A phenylalanine stands out from a helix near the start of the pyocin activator protein PrtN, from Pseudomonadota. It shares the surface with leucines, a glutamate and an arginine, and this patch is the target of a 93-residue minibinder.

Target sequence: MNTLFLLLAQYEGQAVIPLDRICADYMRLTVEKFKRKCLLGEIDIPIVRLGADSQKAALGIHIRDLATYIDEQRAKAMNEQNKLMGRAA

Starting binder: SLAALYKKVTKTFPIYKKLIRALIEAVLNGIFRSKAEAKSFVSLAVSTIEKDKSDEAKKALKLVLALAKAVAENDNFTEKDAEKVLKSFFKSN

The two are predicted to dock like this:
């Protein structure tokens, strides 16, 4: 199953998903904690600015970048499981 | 307008409305890297809908295939192309 295709169905083809929805659906972090982790490089996803130049501009993540992050986390988990089970990389 | 036609999609397709919107919006928003990737998404949609033998599923399959044809035939699929397909569909169905 293609991760991007699942996200497209979930988000009805929306290109940039607001941080509050990402945090509610996937990250289990407050928006502020999520933003800090992204800025510090602990979570490697570009944050996209939505809308006009203002202090309250909405922030989001491009749906393909979310799909890439999910796939990378899966790959890391698979590698760690293989090490635990004594499998080749 | 596309918004008005989406209201008709929602009314006609309570089960498949989100999948239909996802296909149209993903193409319009330029999310697919190639026509081959778009075709892969269409294939998944078709295989999902084909398992359902309801009247809604039959209509949804017809619409998805019409959208896929329009996407394949237009190098630059636009909101007006989406409106044209939806209008034609609701006129005939």
């Amino acid at each position: 199953m293609n991760t991007l295709f699942l996200l497209l169905a979930q988000y009805e083809g929306q290109a940039v998903i607001p941080l509050d929805r990402i945090c509610a659906d996937y990250m289990r972090l407050t928006v502020e904690k999520f933003k800090r982790k992204c800025l510090l490089g602990e979570i490697d996803i570009p944050i996209v600015r939505l809308g006009a130049d203002s202090q309250k501009a909405a922030l989001g993540i491009h749906i393909r970048d979310l799909a890439t992050y999910i796939d990378e986390q899966r790959a890391k988990a698979m590698n760690e499981q293989n090490k635990l089970m004594g499998r080749a990389a | 307008s596309l918004a008005a036609l989406y209201k008709k999609v929602t009314k006609t397709f309570p089960i498949y409305k989100k999948l239909i919107r996802a296909l149209i919006e993903a193409v319009l928003n330029g999310i697919f890297r190639s026509k081959a990737e778009a075709k892969s998404f269409v294939s998944l949609a078709v295989s999902t809908i084909e398992k359902d033998k309801s009247d809604e599923a039959k209509k949804a399959l017809k619409l998805v295939l019409a959208l896929a044809k329009a996407v394949a035939e237009n190098d630059n699929f636009t909101e007006k192309d989406a409106e044209k397909v939806l209008k034609s569909f609701f006129k005939s169905n």

All structures and outcomes here come from computed models of the complex, not from measurements. Every swap is made in the binder, and each mutant is built on and compared with the baseline, the best design so far.

What happens on changing isoleucine 31 to threonine? This loop residue nestles among the target's Leu4, Leu8, Ala15 and Ile63, and its backbone hydrogen-bonds to Arg64.

Prediction: The modelled interface deteriorates sharply, and Ile31 stays. No reliable binding arrangement emerges. Threonine is also branched, but is probably too short and polar for this hydrophobic cluster.

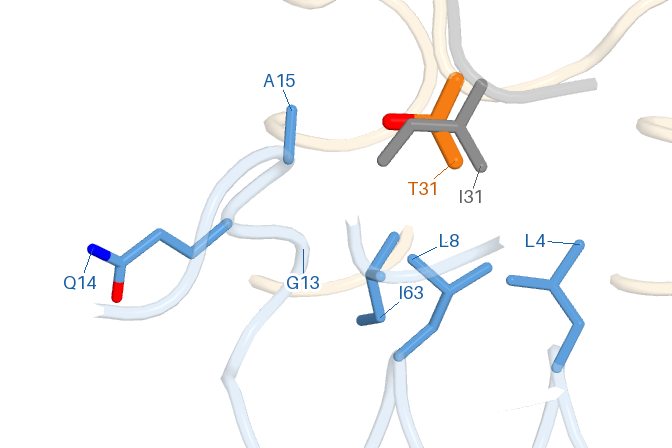
Isoleucine 31 (old side chain, gray) to threonine (new, orange), with target residues including Leu4, Leu8, Ala15 and Ile63 in blue. Here and below, any dashes link polar atoms that lie close in one sampled model; the description keeps to bonds found in a majority of the models.

In helix 3, the binder's Leu44 rests against the target's Phe5. How does leucine 44 to glycine fare?

Prediction: It ranks lower and is dropped. Its placement on the target is uncertain. Glycine offers the ring no side chain and may also loosen the helix.

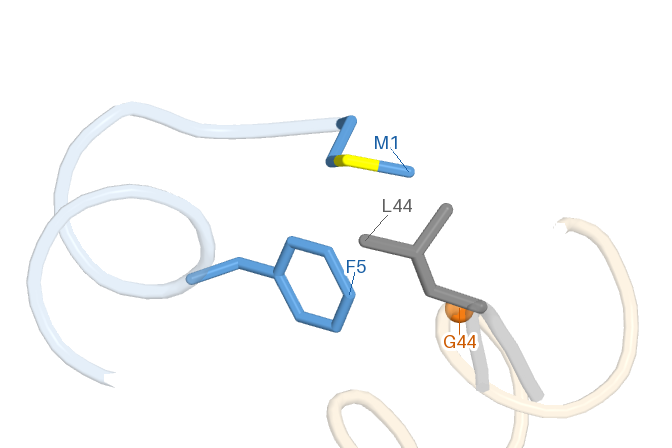
Leucine 44 to glycine, beside the target's Met1 and Phe5.

What about leucine 44 to aspartate, at the same contact with the target's Phe5?

Prediction: Predicted affinity is higher, and Asp44 enters the baseline. It touches the target's Met1 as well as Phe5. The binder's Leu19 now reaches Phe5, while its Asn29, Ile31 and Glu37 lose contact with Ala15, Leu4 and Phe5, respectively. A short acidic side chain may suit the target's amino terminus and let the binder settle differently.

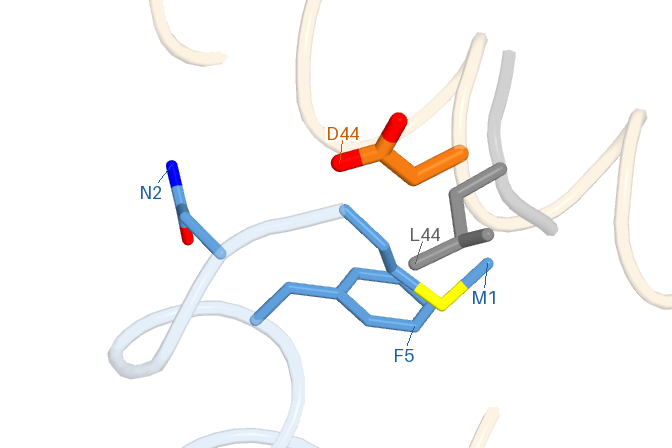
Leucine 44 to aspartate, with the target's Met1, Asn2 and Phe5.

What follows from combining leucine 19 to isoleucine, glutamate 37 to glutamine and aspartate 44 to isoleucine? Leu19 in helix 2 and Asp44 both meet the target's Phe5, Asp44 also meets Met1, and Glu37 in helix 3 forms a salt bridge with Arg64.

Prediction: This mutant is far inferior by the score and is discarded. The model cannot place it with confidence. Lost charge pairing or altered packing around Phe5 could contribute, but no single swap can be blamed.

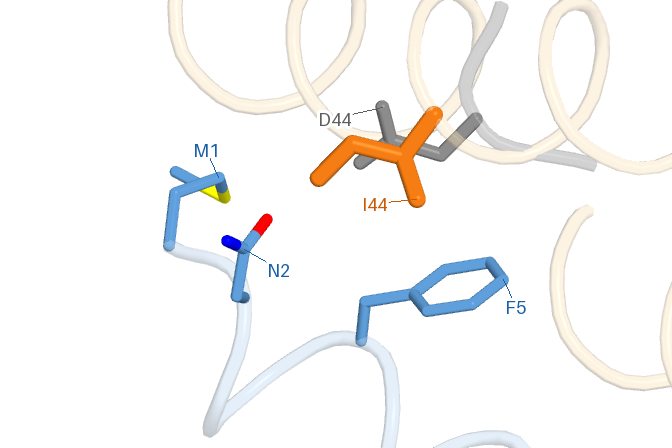
Aspartate 44 to isoleucine, with the target's Met1, Asn2 and Phe5.

Glu25 in the binder's helix 2 lies against Gly13 in a target loop. What does glutamate 25 to histidine do?

Prediction: The modelled interface deteriorates, so the baseline stands. Histidine keeps the Gly13 contact and adds a hydrogen bond to the backbone of the target's Glu12. These contacts do not explain the decline.

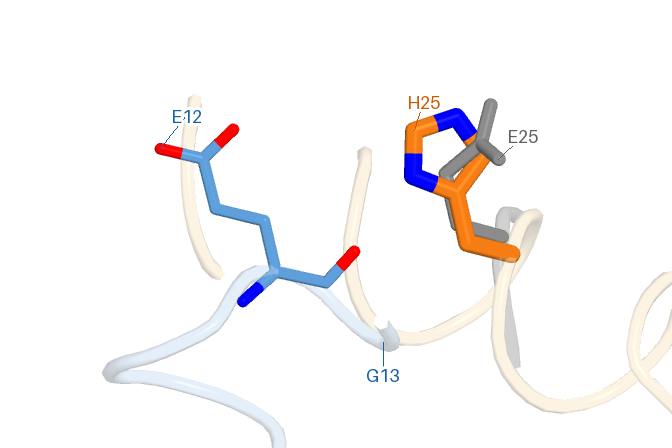
Glutamate 25 to histidine, near the target's Glu12 and Gly13.

How does glutamate 37 to tyrosine compare, given that the glutamate pairs with the target's Arg64?

Prediction: Predicted affinity is much lower, and Glu37 is retained. No dependable complex is found. Losing the salt bridge is a likely cause, though the bulky ring could also interfere.

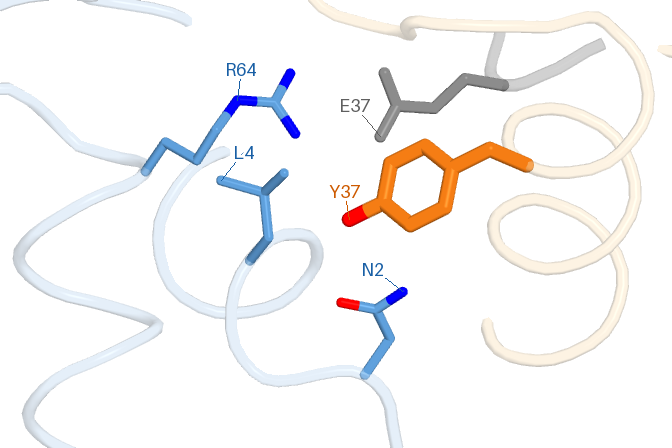
Glutamate 37 to tyrosine, with the target's Asn2, Leu4 and Arg64.

What is the joint effect of lysine 18 to alanine, alanine 26 to serine and arginine 33 to phenylalanine? In helix 2, Lys18 touches the target's Glu12 and Ala26 its Leu8. In the binder's loop, Arg33 lies against the target's similarly charged Arg64.

Prediction: The mutant ranks lower and is set aside. Each new residue keeps its predecessor's partner, and the meeting of positive charges is gone. The contacts therefore offer no clear cause, and the swaps cannot be judged separately.

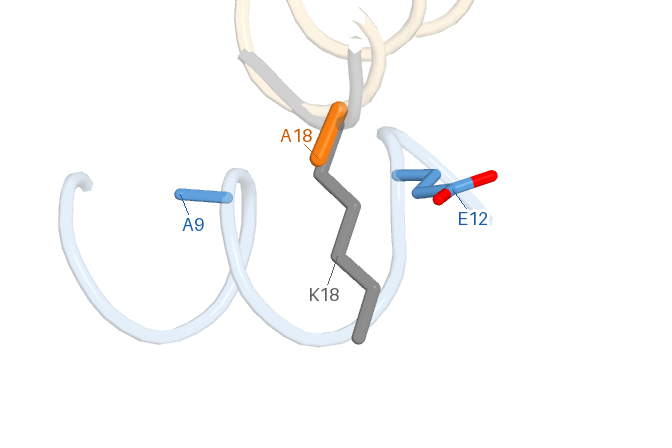
Lysine 18 to alanine, beside the target's Ala9 and Glu12.

Where does glutamate 25 to asparagine rank, at the position bordering the target's Gly13?

Prediction: It ranks higher, and Asn25 is carried forward. It still touches Gly13 and hydrogen-bonds to the backbone of the target's Glu12. Histidine makes that bond too, so the advantage may lie in how a compact amide fits against the loop.

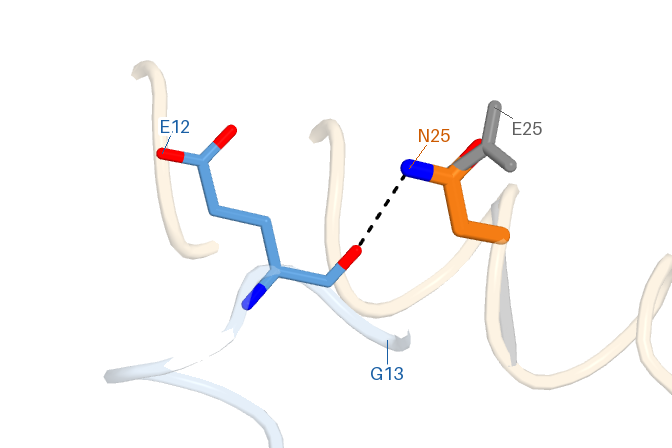
Glutamate 25 to asparagine, near the target's Glu12 and Gly13.

The binder's Ala22, in helix 2, sits against the target's Glu12. What comes of alanine 22 to glycine?

Prediction: The mutant is inferior by the score, so Ala22 remains. Glycine only grazes the target's Leu8, Glu12 and Gly13. Alanine's methyl group probably fills a small space and steadies the helix.

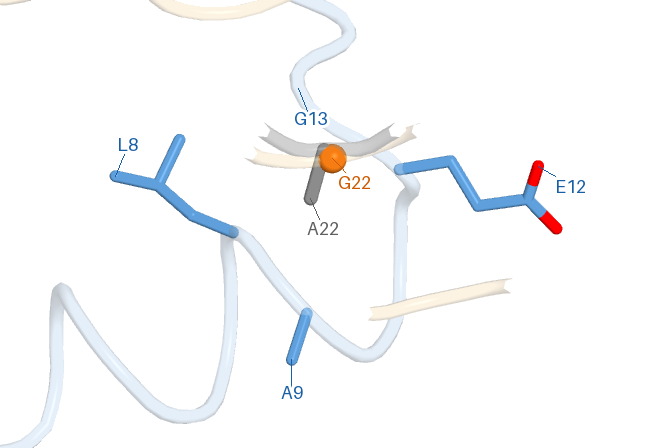
Alanine 22 to glycine, with the target's Leu8, Ala9, Glu12 and Gly13.

How does the design respond to asparagine 25 to threonine, where the amide bonds to the target's Glu12 backbone and touches Gly13?

Prediction: The modelled interface deteriorates greatly, and Asn25 stays. Threonine keeps the Gly13 contact but loses the hydrogen bond. Its hydroxyl may lack the reach, and its branched shape is less suited to a helix.

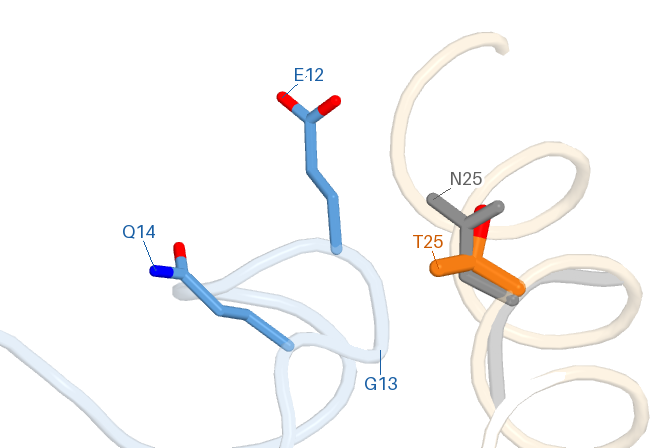
Asparagine 25 to threonine, beside the target's Glu12, Gly13 and Gln14.

What results from lysine 18 to isoleucine, alanine 22 to leucine and aspartate 44 to leucine together? Lys18 and Ala22 contact the target's Glu12, and Asp44 its Met1 and Phe5.

Prediction: The mutant ranks far lower, and none of its swaps is kept. Its binding geometry is unresolved. Crowding at position 22 or undoing Asp44 could each matter, but their effects are entangled.

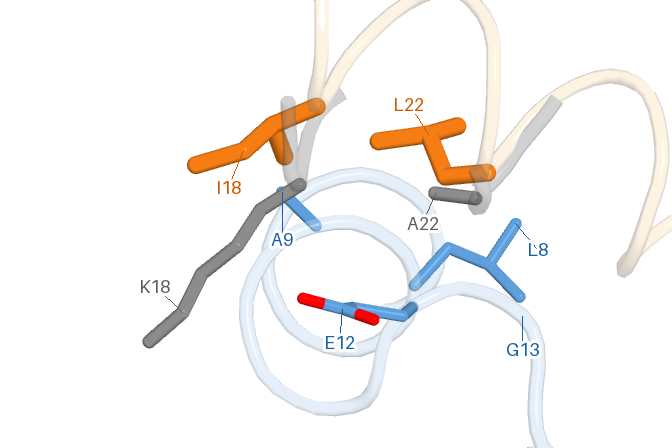
Alanine 22 to leucine and lysine 18 to isoleucine, with the target's Leu8, Ala9, Glu12 and Gly13.

The binder's Leu19 leans on the target's Phe5. What does leucine 19 to tyrosine bring?

Prediction: The modelled interface improves, and Tyr19 joins the baseline. It spans the target's Phe5 and Ala9, so the larger ring plausibly covers more of that helix. Nearby, the target's Glu12 gains a salt bridge with the binder's Lys17 and packing with Arg21, while losing contact with Lys18.

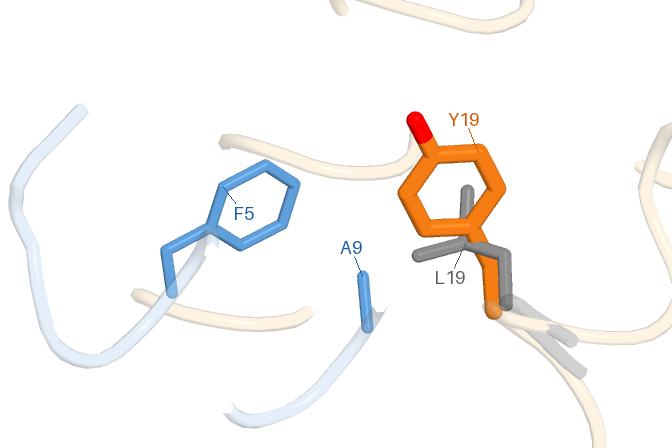
Leucine 19 to tyrosine, with the target's Phe5 and Ala9.

What happens with arginine 21 to isoleucine? This helix 2 arginine lies along the target's Glu12 and forms a salt bridge with it.

Prediction: Predicted affinity is essentially unchanged, and the baseline holds. Isoleucine keeps the packing without the bridge, which suggests that this charge pair is dispensable, perhaps because the binder's Lys17 also pairs with Glu12.

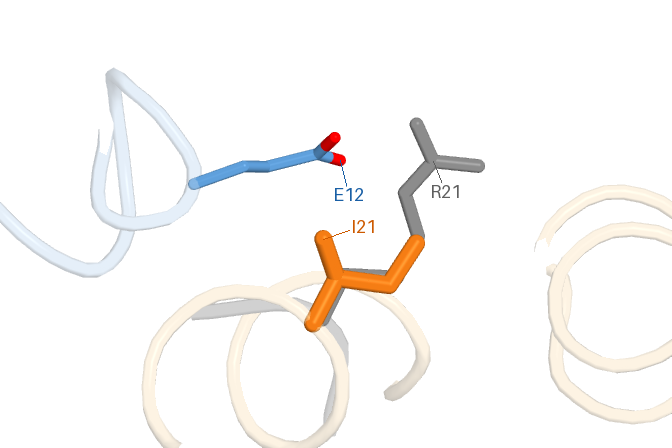
Arginine 21 to isoleucine, beside the target's Glu12.

And arginine 33 to glutamate, where the binder's loop holds a positive charge against the target's Arg64?

Prediction: The mutant ranks about level and is not adopted. Glutamate keeps the contact and adds a salt bridge to Arg64. The cost of drawing charged groups out of water may offset the attraction.

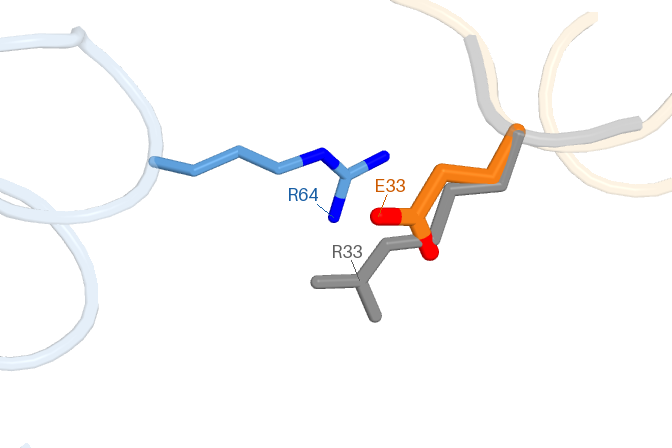
Arginine 33 to glutamate, beside the target's Arg64.

Phe41 in the binder's helix 3 presses on the target's Phe5 and Leu8. How does phenylalanine 41 to methionine fare?

Prediction: It is far inferior by the score, and Phe41 stays. No convincing docked structure results. A flexible chain, although hydrophobic, probably cannot replace the broad, rigid ring.

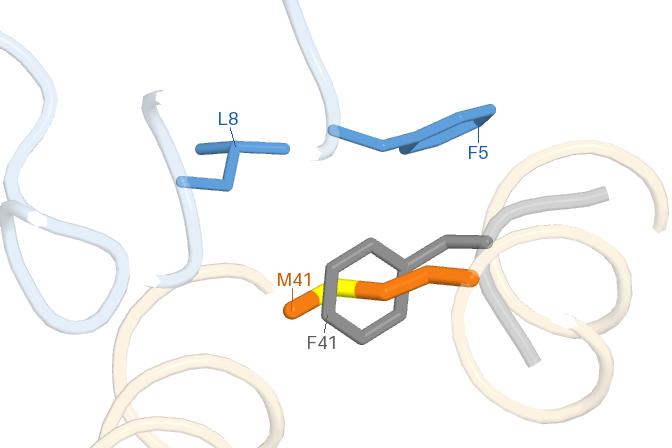
Phenylalanine 41 to methionine, with the target's Phe5 and Leu8.

What is the effect of alanine 26 to glutamine? In this baseline, the alanine only brushes the target's Leu8 and Gly13.

Prediction: Predicted affinity is far lower, so Ala26 is kept. The mutant cannot be positioned reliably. A light contact need not mean spare room, and glutamine may be too long and polar to sit beside Leu8.

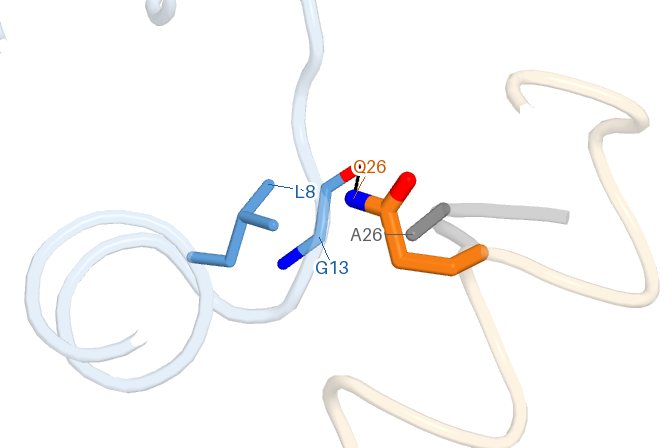
Alanine 26 to glutamine, near the target's Leu8 and Gly13.

How does alanine 22 to histidine turn out, where the alanine adjoins the target's Glu12?

Prediction: It ranks much lower and is rejected. There is no trustworthy complex to inspect. Since glycine also loses ground, the space seems to suit a methyl group, and a ring probably crowds it.

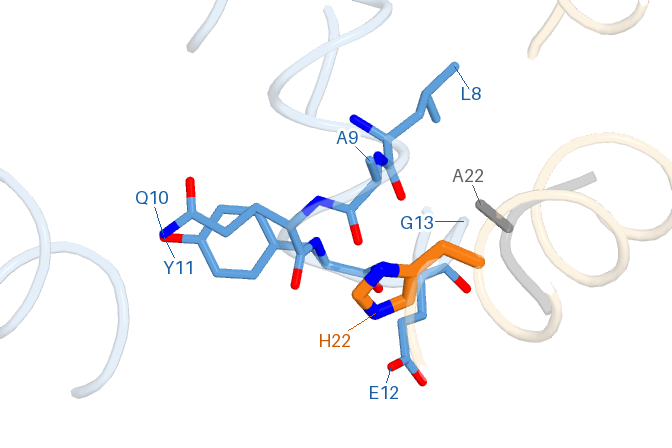
Alanine 22 to histidine, overlaid on the baseline pose, with the target's Leu8 through Gly13.

What comes of combining arginine 21 to isoleucine, arginine 33 to glutamate and threonine 48 to isoleucine? Arg21 pairs with the target's Glu12, Arg33 abuts its Arg64, and Thr48 in helix 3 just skims its Met1 and Phe5.

Prediction: The mutant is superior by the score and becomes the baseline. Ile21 rests on Glu12, Glu33 forms a salt bridge with Arg64, and Ile48 makes fuller contact with Met1 and Phe5. The first two swaps are neutral singly, which points to hydrophobic packing by Ile48, although that swap is not tried alone and the effect could be joint.

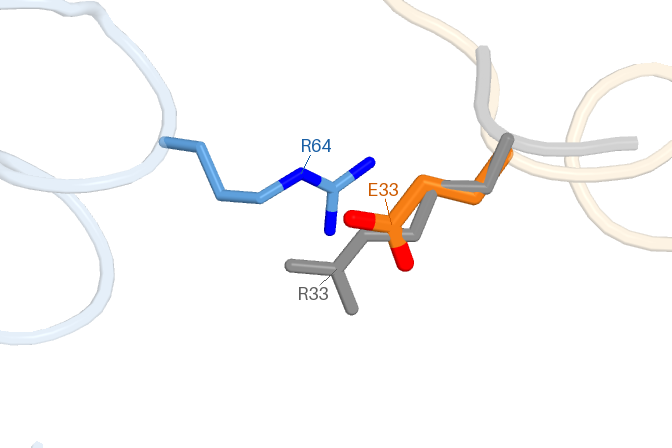
Arginine 33 to glutamate, shown with the target's Arg64.

This mutant is the best overall. It carries Tyr19, Ile21, Asn25, Glu33, Asp44 and Ile48, ranks far higher than the start, and has a confidently predicted interface.

Final binder: SLAALYKKVTKTFPIYKKYIIALINAVLNGIFESKAEAKSFVSDAVSIIEKDKSDEAKKALKLVLALAKAVAENDNFTEKDAEKVLKSFFKSN

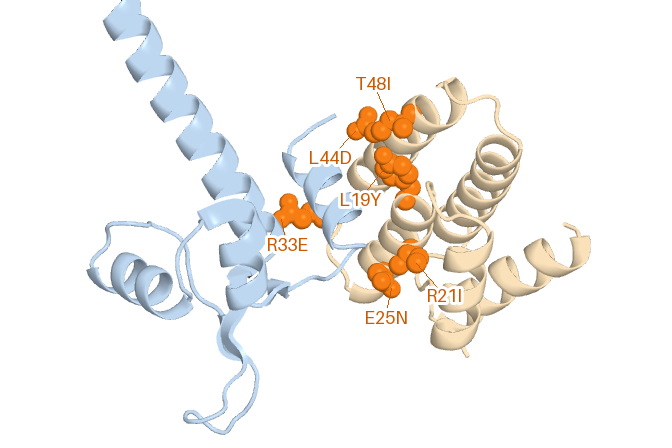
The final complex, with the target pale blue, the binder pale orange and side chains that differ from the start as orange spheres.

Against PrtN, the predictions favor a hydrophobic center over the target's Phe5 and Leu8. The binder supplies it with aromatic rings at 19 and 41 and an isoleucine at 31, which also reaches the target's Ala15 and Ile63. Toward the target's Met1, they favor aspartate at 44 and probably isoleucine at 48.

Around that center, they favor asparagine at 25 for the backbone of the target's Glu12, glutamate at 37 for its Arg64, and small alanines at 22 and 26. Binder positions 21 and 33 are more tolerant, with little predicted effect from losing or adding a salt bridge. The swaps to avoid are those that shrink Ile31, take the ring from Phe41, remove the charge of Glu37, put glycine at 22 or 44, or add bulk at 22 or 26.